Mutating an antibody against CutA

The target is the archaeal divalent-cation tolerance protein CutA: MMYLTYTPVKTTEEAKTLGRQLLEEKLAFCVNIIPNCSSIYLEKSKIKESDEAILIMKTNADFETLKKRISELHSYEIPAILKINVEDVNKEYLDWNSQP

The starting antibody Fv, with its heavy chain (HC) and light chain (LC) each numbered sequentially: VH: EVQLQESGPSLVKPSQTLSLTCSVTGDPDEYARWSWIRKFPGNKLEYMGYIVGKIKTFYHPSLKSRISITRDTSKNQHYLQLSSVTTEDTATYYCANRFSDYWGEGTLVTVSA VL: DIVLTQSPATLSVTPGDSVSLSCRASQSVSRFLHWYQQKSHESPRLLIKYAKELQSGIPSRFSGSGSGTDFTLSINSVETEDFGMYFCQQDFDRPYTFGGGTKLEIK

Predicted complex (target, then binder):
Amino acid sequence: MMYLTYTPVKTTEEAKTLGRQLLEEKLAFCVNIIPNCSSIYLEKSKIKESDEAILIMKTNADFETLKKRISELHSYEIPAILKINVEDVNKEYLDWNSQP
Amino acid sequence: EVQLQESGPSLVKPSQTLSLTCSVTGDPDEYARWSWIRKFPGNKLEYMGYIVGKIKTFYHPSLKSRISITRDTSKNQHYLQLSSVTTEDTATYYCANRFSDYWGEGTLVTVSA
Amino acid sequence: DIVLTQSPATLSVTPGDSVSLSCRASQSVSRFLHWYQQKSHESPRLLIKYAKELQSGIPSRFSGSGSGTDFTLSINSVETEDFGMYFCQQDFDRPYTFGGGTKLEIK
């Protein structure tokens, strides 16, 4: 039932704020923040580049609720919010997450 | 601890623009949601809107044509502008940071001729 | 818009009584329902967030329950400092909305 959610954000500080909020709301049980991401993408058939951070969330929450909350709190008007299904996870980690 | 304080005029004439400032002290989170809420006579509360970061906003649909929420992060301030006010905009105005559950003291604004 | 209906509108009690205040949402707000207290001439104070989470510094006589559409704020053994207005608020769906309030007053 665990899955990952991936969303780029403008800065590491934004990633921390959003991540803490999602943990408090129990929409994630762990977040990872990857700073210093160089993003290269197409915009109107031209190559663009920007610097971002990546917020990765480990969660079993309802994705529609999580997606809505990320969208409301994200500083971008149209943030990328990707659901990444998890095929398998080591049992010891699952057991650790089930503890209070 | 974060503290919030509203400031601005207590009396505004109909058709003018209401402008309020929220000053934030302490260690505010730049990416927290910063909100304006008002309380009408009769104890009805209305969530007017918020800003996240520097430019992303949400406004109550009934106010969308008249409201602007902006922020100056170098001064730790955020601002409410409400244009074309009427007597129905008479209320106590609060700024708040919903993430950390802090509210300002509120400021009563009366709209009258 | 999600309408929050609070009942009763006024609740008259004697200190020491235990009370329950109701908030009903017009559609599910999941657990994104919060309770505030507002005394005369004061700012709202958050008591309970996410339906059940008692905030730091709030007396343990306050508790919250419910999810979805039906929520309750309970006060076990009301004290004189508890009299005032109580509001529920949802931030599940925009526009965020408040209930109409329950006035807790001395009998």

Every structure and binding effect described here comes from computer prediction, with nothing measured in the lab.

1. In what direction, if any, is HC Y31F/R33K/K56R with LC F32P predicted to move binding? Sharply downward. In the starting design, HC Tyr31 hydrogen-bonds to the target's Thr11, HC Arg33 rests on Leu73, HC Lys56 bonds to the backbone around His74, and LC Phe32 covers Glu25, Leu27 and Thr65. The mutant cannot be placed reliably on CutA, so no single mutation can be blamed. The starting design remains the parent.

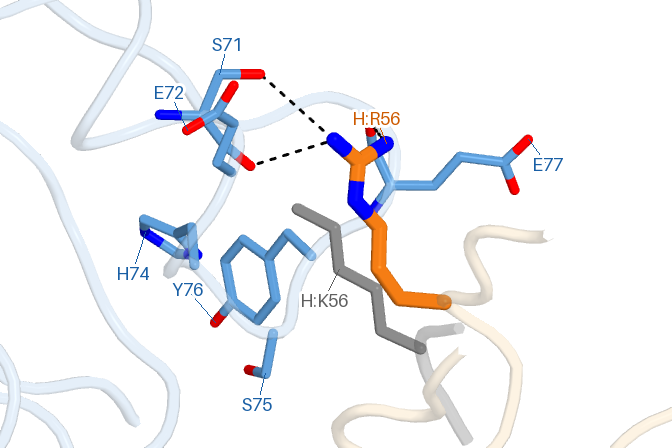
HC K56R near the target's Ser71 to Glu77, with the old side chain gray, the new one orange and target residues blue. Each close-up shows one of several predicted models, with close polar atoms joined by dashes; only those that persist from model to model count as bonds in the text.

2. Will HC F99H with LC D91E let the antibody engage CutA more strongly? No, less strongly, by the prediction. In CDR-H3, HC Phe99 lies against the target's Thr17, Gln21 and Leu73, while histidine offers only a hydrogen bond to Gln21. In CDR-L3, lengthening LC Asp91 to glutamate loses the salt bridge and backbone bond to Arg69, yet leaves a negative charge near Glu25. Either trade could be costly.

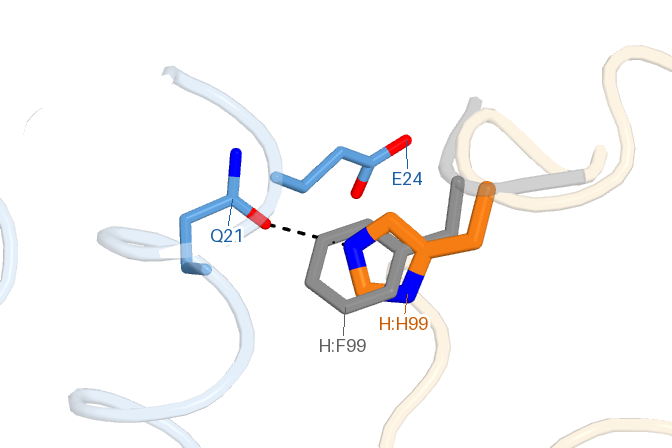
HC F99H with the target's Gln21 and Glu24, the parent overlaid on the new pose.

3. What's the predicted effect of HC Y31E/Y50K with LC Y50N/F92Y? Negative, and heavily so. No dependable pose emerges. In the parent, HC Tyr31 sits against the target's Glu13 and Glu14, an unpromising place for another acid. HC Tyr50 bonds to the Glu72 backbone, LC Tyr50 lies across Glu24 and Glu25, and LC Phe92 touches Lys68. Changing all these aromatics together may remove too much support.

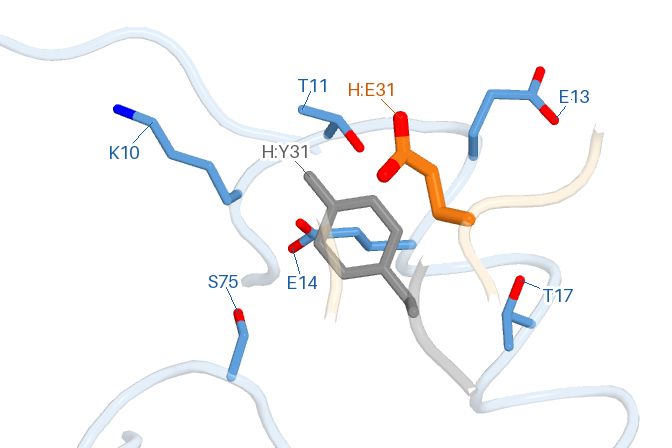
HC Y31E among the target's Thr11, Glu13, Glu14, Thr17 and Ser75.

4. Does HC K54P/F99S with LC R31Y/E53D reduce predicted binding? No, it increases it. In CDR-L1, LC Tyr31 keeps arginine's bond to the target's Glu25 backbone, adds one to the Lys26 backbone and rests against both residues. LC Asp53 preserves the salt bridge to Lys26. HC Ser99 merely grazes Gln21, HC position 54 makes no lasting contact either way, and HC Tyr31 loses its bond to Thr11. The new tyrosine is a plausible contributor, but the gain belongs to the set, which becomes the parent.

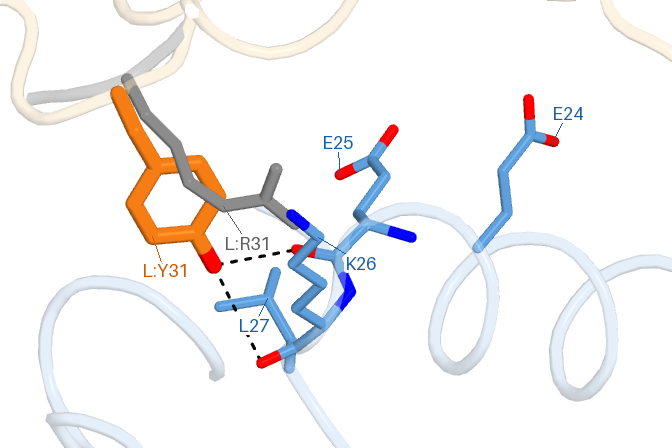
LC R31Y beside the target's Glu24, Glu25, Lys26 and Leu27.

5. True or false: HC Y31H with LC F32H/Y50R/F92D would boost predicted affinity. False; it drops steeply. The parent uses these rings to cover the target around Glu13 and Thr17 (HC Tyr31), Leu27 and Thr65 (LC Phe32), and Glu24 and Glu25 (LC Tyr50), while LC Phe92 bonds to Lys68 through its backbone. More polar replacements may cover these surfaces poorly, though the mutant's pose is too uncertain to tell.

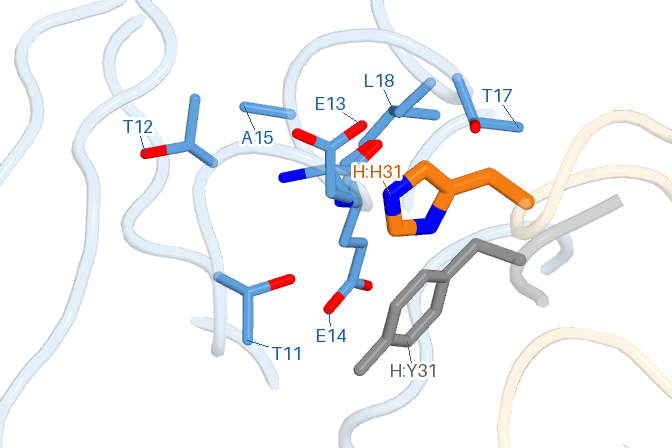
HC Y31H near the target's Thr11 to Ala15, Thr17 and Leu18, with the variant overlaid on the parent's pose.

6. Which way, if any, does LC D91S move modelled binding? Upward. Serine gives up the salt bridge to the target's Arg69 but keeps the backbone hydrogen bond and removes a negative charge beside Glu25. The antibody also repositions: HC Asp29 leaves Thr17, and HC Tyr31 trades Glu14 for Lys16, Arg20 and a backbone bond to Gln21. Relieved repulsion and the new seating apparently outweigh the lost ion pair. This is the new parent.

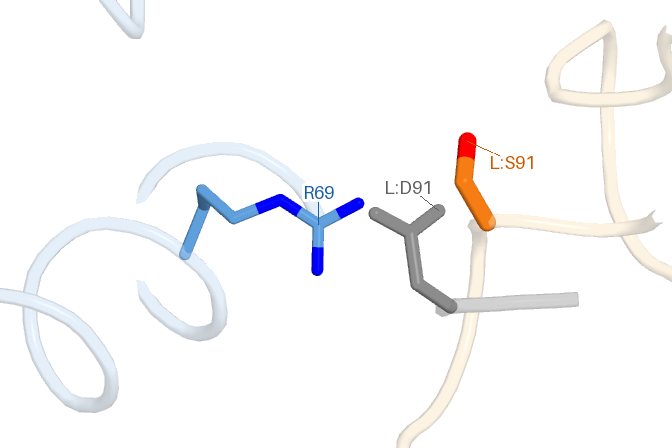
LC D91S and the target's Arg69.

7. Is HC R98Y/D101G expected to make the antibody engage more strongly? Yes, more strongly. Both positions are in CDR-H3. HC Arg98 had no consistent partner, whereas tyrosine leans on the target's Glu25 and hydrogen-bonds to it. Glycine removes the HC Asp101 charge next to Glu24, and HC Ser99 now contacts that glutamate. Both changes look suited to this acidic patch, and the pair carries forward despite a lost salt bridge between LC Arg94 and Glu72.

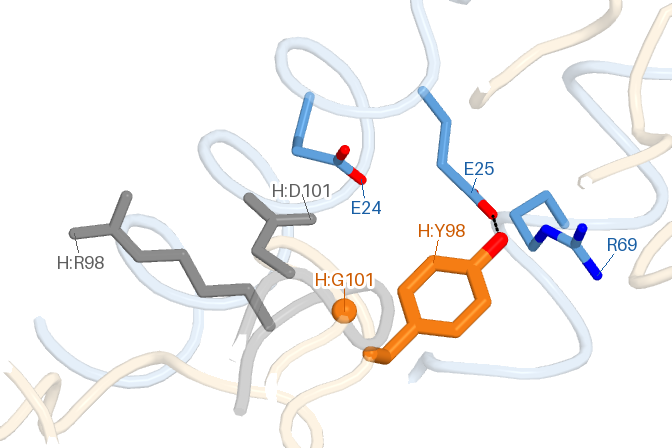
HC R98Y/D101G with the target's Glu24, Glu25 and Arg69.

8. What's the computed effect of HC I55N? Negative. HC Ile55, in CDR-H2, nestles against the target's Glu14, Thr17 and Ser75, and polar asparagine holds none of them. CDR-H1 also slips toward its earlier arrangement, with HC Asp29 back on Thr17 and HC Tyr31 leaving Lys16 and Arg20 for Glu14. Isoleucine's fit may help seat the neighboring loop.

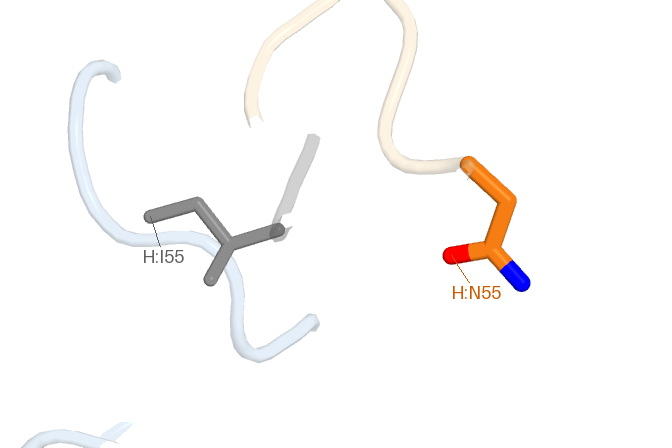
HC I55N, with the parent overlaid on the new pose and no target residue near enough to draw.

9. Does LC Y96K reduce predicted binding? Yes, greatly. LC Tyr96, in CDR-L3, only brushes the target's Arg69, so it might seem expendable. Lysine, however, puts a positive charge beside that arginine. The pose changes, and HC Tyr31 loses Lys16 and Thr17. Repulsion is a likely cause, perhaps compounded by the loss of a ring that supports the antibody's own structure.

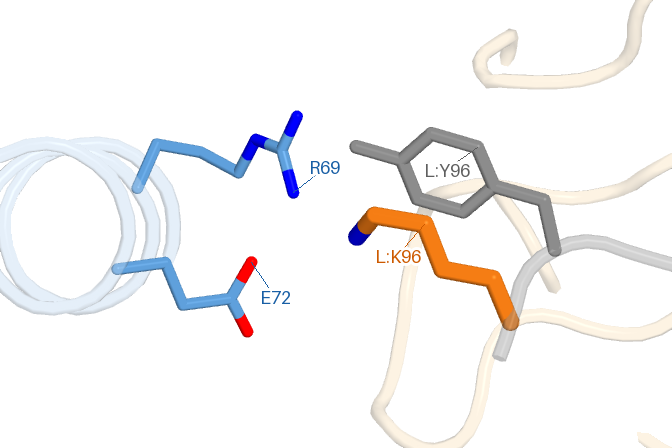
LC Y96K near the target's Arg69 and Glu72.

10. True or false: HC Y50N/I55F/K56R with LC Y50E would raise modelled affinity. False; it falls a long way. HC Arg56 makes extensive contact with the target's backbone at Ser71, His74 and Tyr76. But HC Asn50 loses tyrosine's contact with Leu73, and HC Phe55 fails to take over isoleucine's site. In CDR-L2, LC Glu50 abandons the hydrogen bonds to Glu24 and sets an acid against Glu25. Those costs seem to overwhelm anything arginine adds.

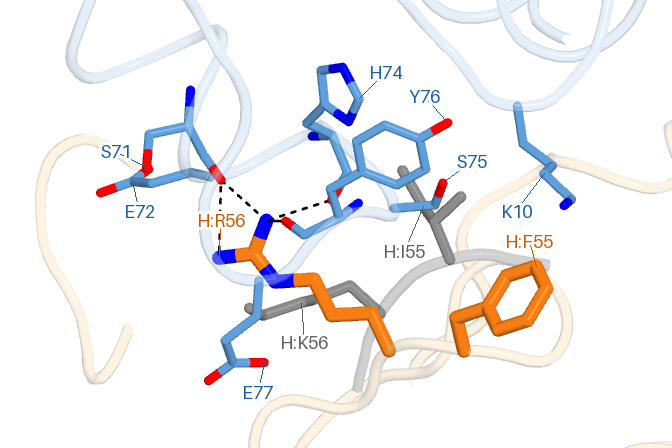
HC I55F/K56R with the target's Lys10 and Ser71 to Glu77, the parent overlaid on the new pose.

11. In what direction would LC Y50N/S91H send predicted binding? Far downward. LC Asn50 retains a bond to the target's Glu24 backbone but loses the side-chain bond and tyrosine's broad cover of Glu24 to Lys26. LC His91 gains contact with Glu25 and a further bond to Arg69, while CDR-H1 slips as in round 8. The missing ring, the added bulk at LC 91, or both may be responsible.

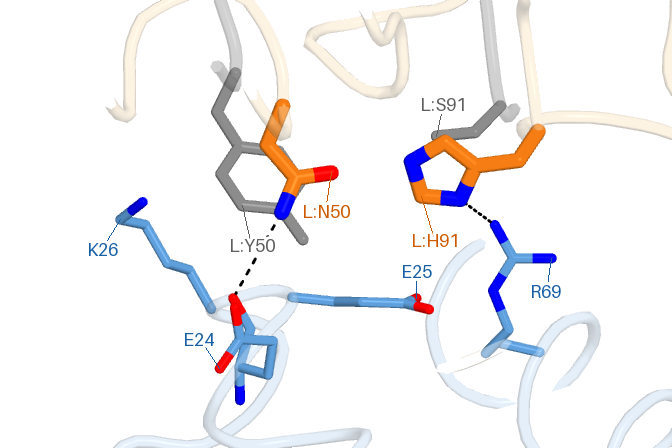
LC Y50N/S91H with the target's Glu24, Glu25, Lys26 and Arg69.

12. Will HC P54K with LC K52T strengthen engagement in the model? No, it weakens it. HC Pro54 has by now settled against the target's Thr17, and restoring lysine loses that contact. Nearby, HC Tyr50 leaves Leu73 and HC Val52 leaves Gln21. LC position 52 has no regular partner in either form, so suspicion falls on removing the proline, whose rigidity may shape CDR-H2.

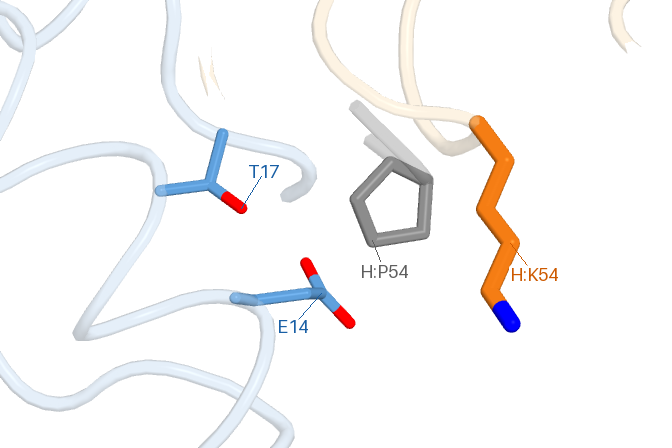
HC P54K near the target's Glu14 and Thr17.

13. What's the forecast for LC Y31S? Negative, by a wide margin. LC Tyr31 bonds to the target's backbone at Glu25 and Lys26 and rests on Lys26. Serine also has a hydroxyl, but apparently lacks the reach, and keeps none of these contacts. LC Tyr50 loses its packing against Glu24 and Lys26 too, suggesting that the two rings work together.

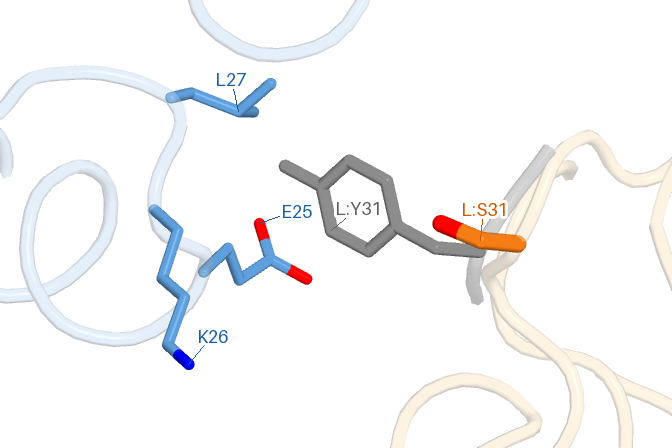
LC Y31S beside the target's Glu25, Lys26 and Leu27.

14. Does HC K56R on its own reduce computed binding? Yes, it reduces it. Like lysine, arginine at this CDR-H2 position touches the target's Leu73 and bonds to the His74 backbone, and it even adds a bond to the Glu72 backbone. The contacts don't explain the decline, a reminder that an extra hydrogen bond need not improve a design.

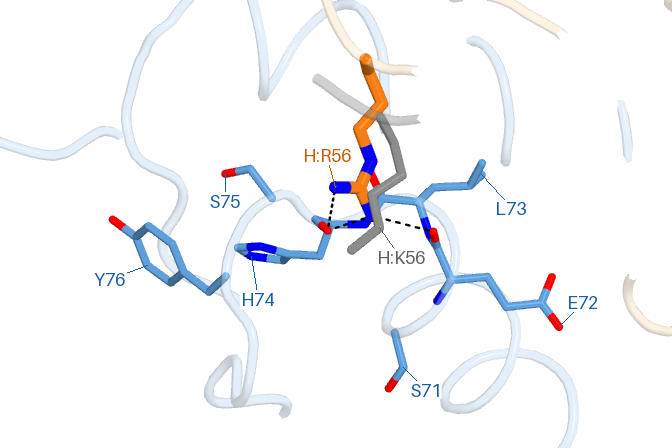
HC K56R alongside the target's Ser71 to Tyr76.

15. True or false: HC I55V/S99F with LC S91F/D93S would lift predicted affinity. False; it goes down considerably. HC Val55 loses isoleucine's contacts, and HC Phe99 exchanges serine's bond to the target's Glu24 for packing against Gln21 and Leu73. LC Phe91 adds bulk but no new contact, and LC Ser93 forfeits aspartate's salt bridge to Lys68. The whole pose moves as well, so the damage cannot be apportioned.

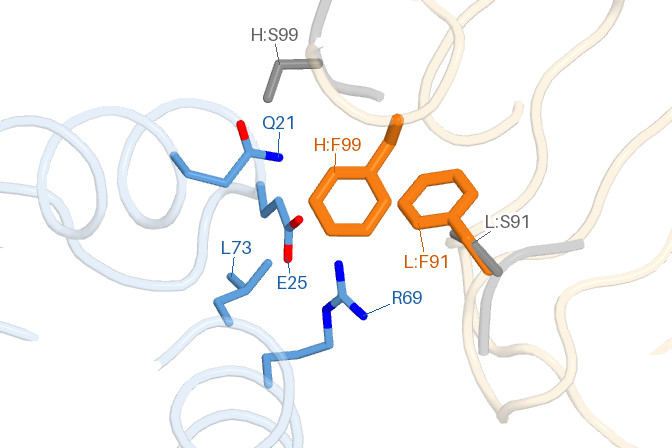
HC S99F and LC S91F with the target's Gln21, Glu25, Arg69 and Leu73, the parent overlaid on the new pose.

16. Where, if anywhere, does HC I55K take modelled binding? Downward. Lysine could in principle pair with the target's Glu14, but it finds no stable partner, and CDR-H1 slips again. Asparagine, phenylalanine, valine and lysine have all failed to keep these contacts, which suggests that the site depends on isoleucine's particular size and shape as well as its nonpolar character.

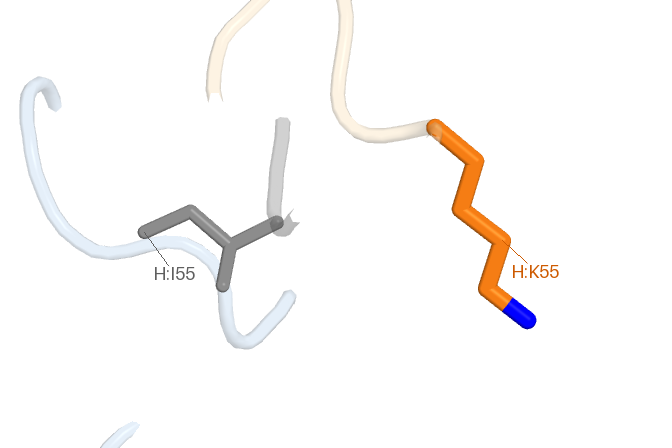
HC I55K, with the parent overlaid on the new pose and no target residue within drawing range.

17. Should HC R33S/P54T give stronger engagement? No, the prediction is weaker. HC Arg33, in CDR-H1, sits near the target's positively charged Arg69, but it also forms a salt bridge with Glu25, hydrogen-bonds to Gln21 and lies against Leu73. Serine does none of this, and HC Thr54 loses proline's contact with Thr17. Either loss could account for the result.

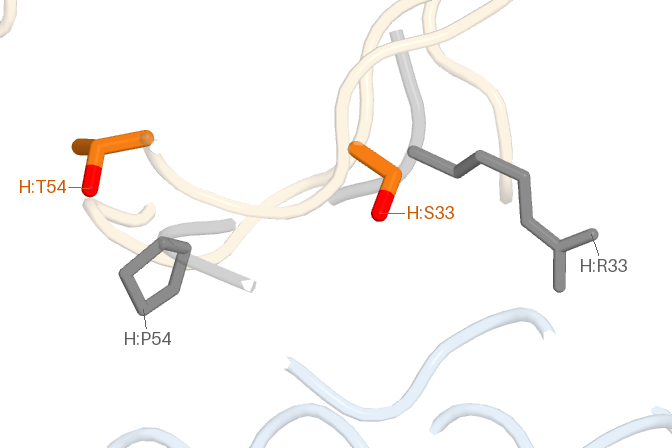
HC R33S/P54T, with the parent overlaid on the new pose and no target residue close enough to show.

18. What, is the predicted effect of HC S99D? Negative, and strongly so. HC Ser99 hydrogen-bonds to the target's Glu24. Aspartate contacts Gln21 instead, and HC Tyr31 again leaves Lys16 and Arg20. A carboxylate normally cannot donate a hydrogen bond and would be repelled by Glu24, which probably explains the switch.

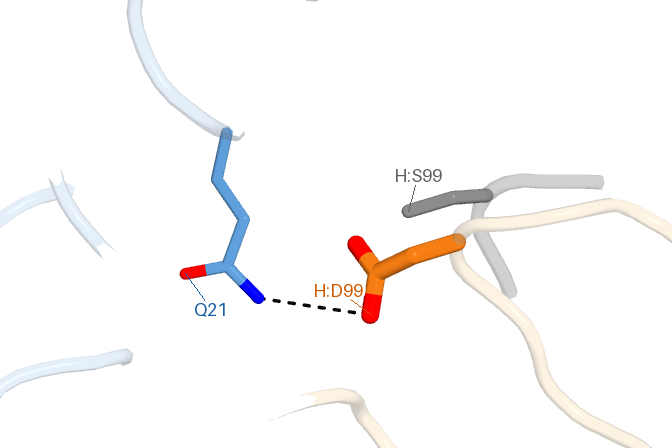
HC S99D and the target's Gln21.

The best design overall is the parent from round 7, carrying HC K54P/R98Y/F99S/D101G and LC R31Y/E53D/D91S. It has a confidently modelled interface and is predicted to bind far better than the starting antibody.

Its sequence is: VH: EVQLQESGPSLVKPSQTLSLTCSVTGDPDEYARWSWIRKFPGNKLEYMGYIVGPIKTFYHPSLKSRISITRDTSKNQHYLQLSSVTTEDTATYYCANYSSGYWGEGTLVTVSA VL: DIVLTQSPATLSVTPGDSVSLSCRASQSVSYFLHWYQQKSHESPRLLIKYAKDLQSGIPSRFSGSGSGTDFTLSINSVETEDFGMYFCQQSFDRPYTFGGGTKLEIK

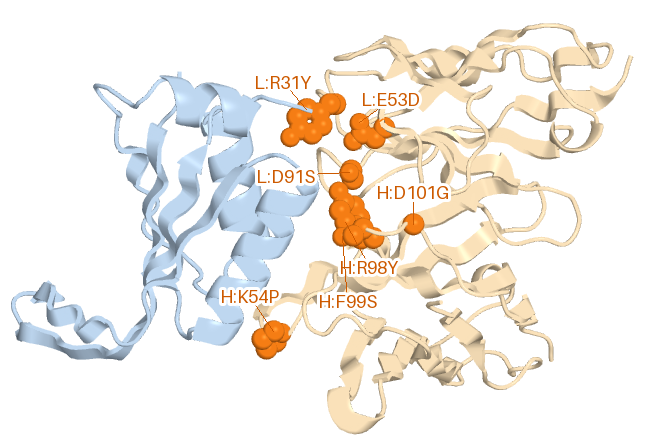
The final complex, with CutA pale blue, the antibody pale orange and side chains that differ from the start as orange spheres.

So what does CutA want from a binder? Around its Glu24, Glu25 and Lys26, the predictions favor uncharged side chains that can both pack and hydrogen-bond: tyrosines at LC 31, LC 50 and HC 98, and serine at HC 99. They also favor small, neutral residues at LC 91 and HC 101. Charges fit where they have a partner, as with HC Arg33 and the target's Glu25, LC Asp53 and Lys26, and LC Asp93 and Lys68.

Along the target's Glu13 to Gln21 helix, the favored arrangement has HC Tyr31 against Lys16, Thr17 and Arg20, with compact, nonpolar HC Pro54 and HC Ile55 on Thr17. HC Tyr50 and HC Lys56 cover Leu73, and LC Phe32 covers Leu27 and Thr65. Single mutations give the clearest support for LC Tyr31, Ser91 and Tyr96 and for HC Ile55, Lys56 and Ser99; the rest is inferred from contacts and combined changes.

The predictions argue against acids facing the target's Glu24 and Glu25, lysine at LC 96 beside Arg69, arginine at HC 56, and replacing the interface aromatics wholesale.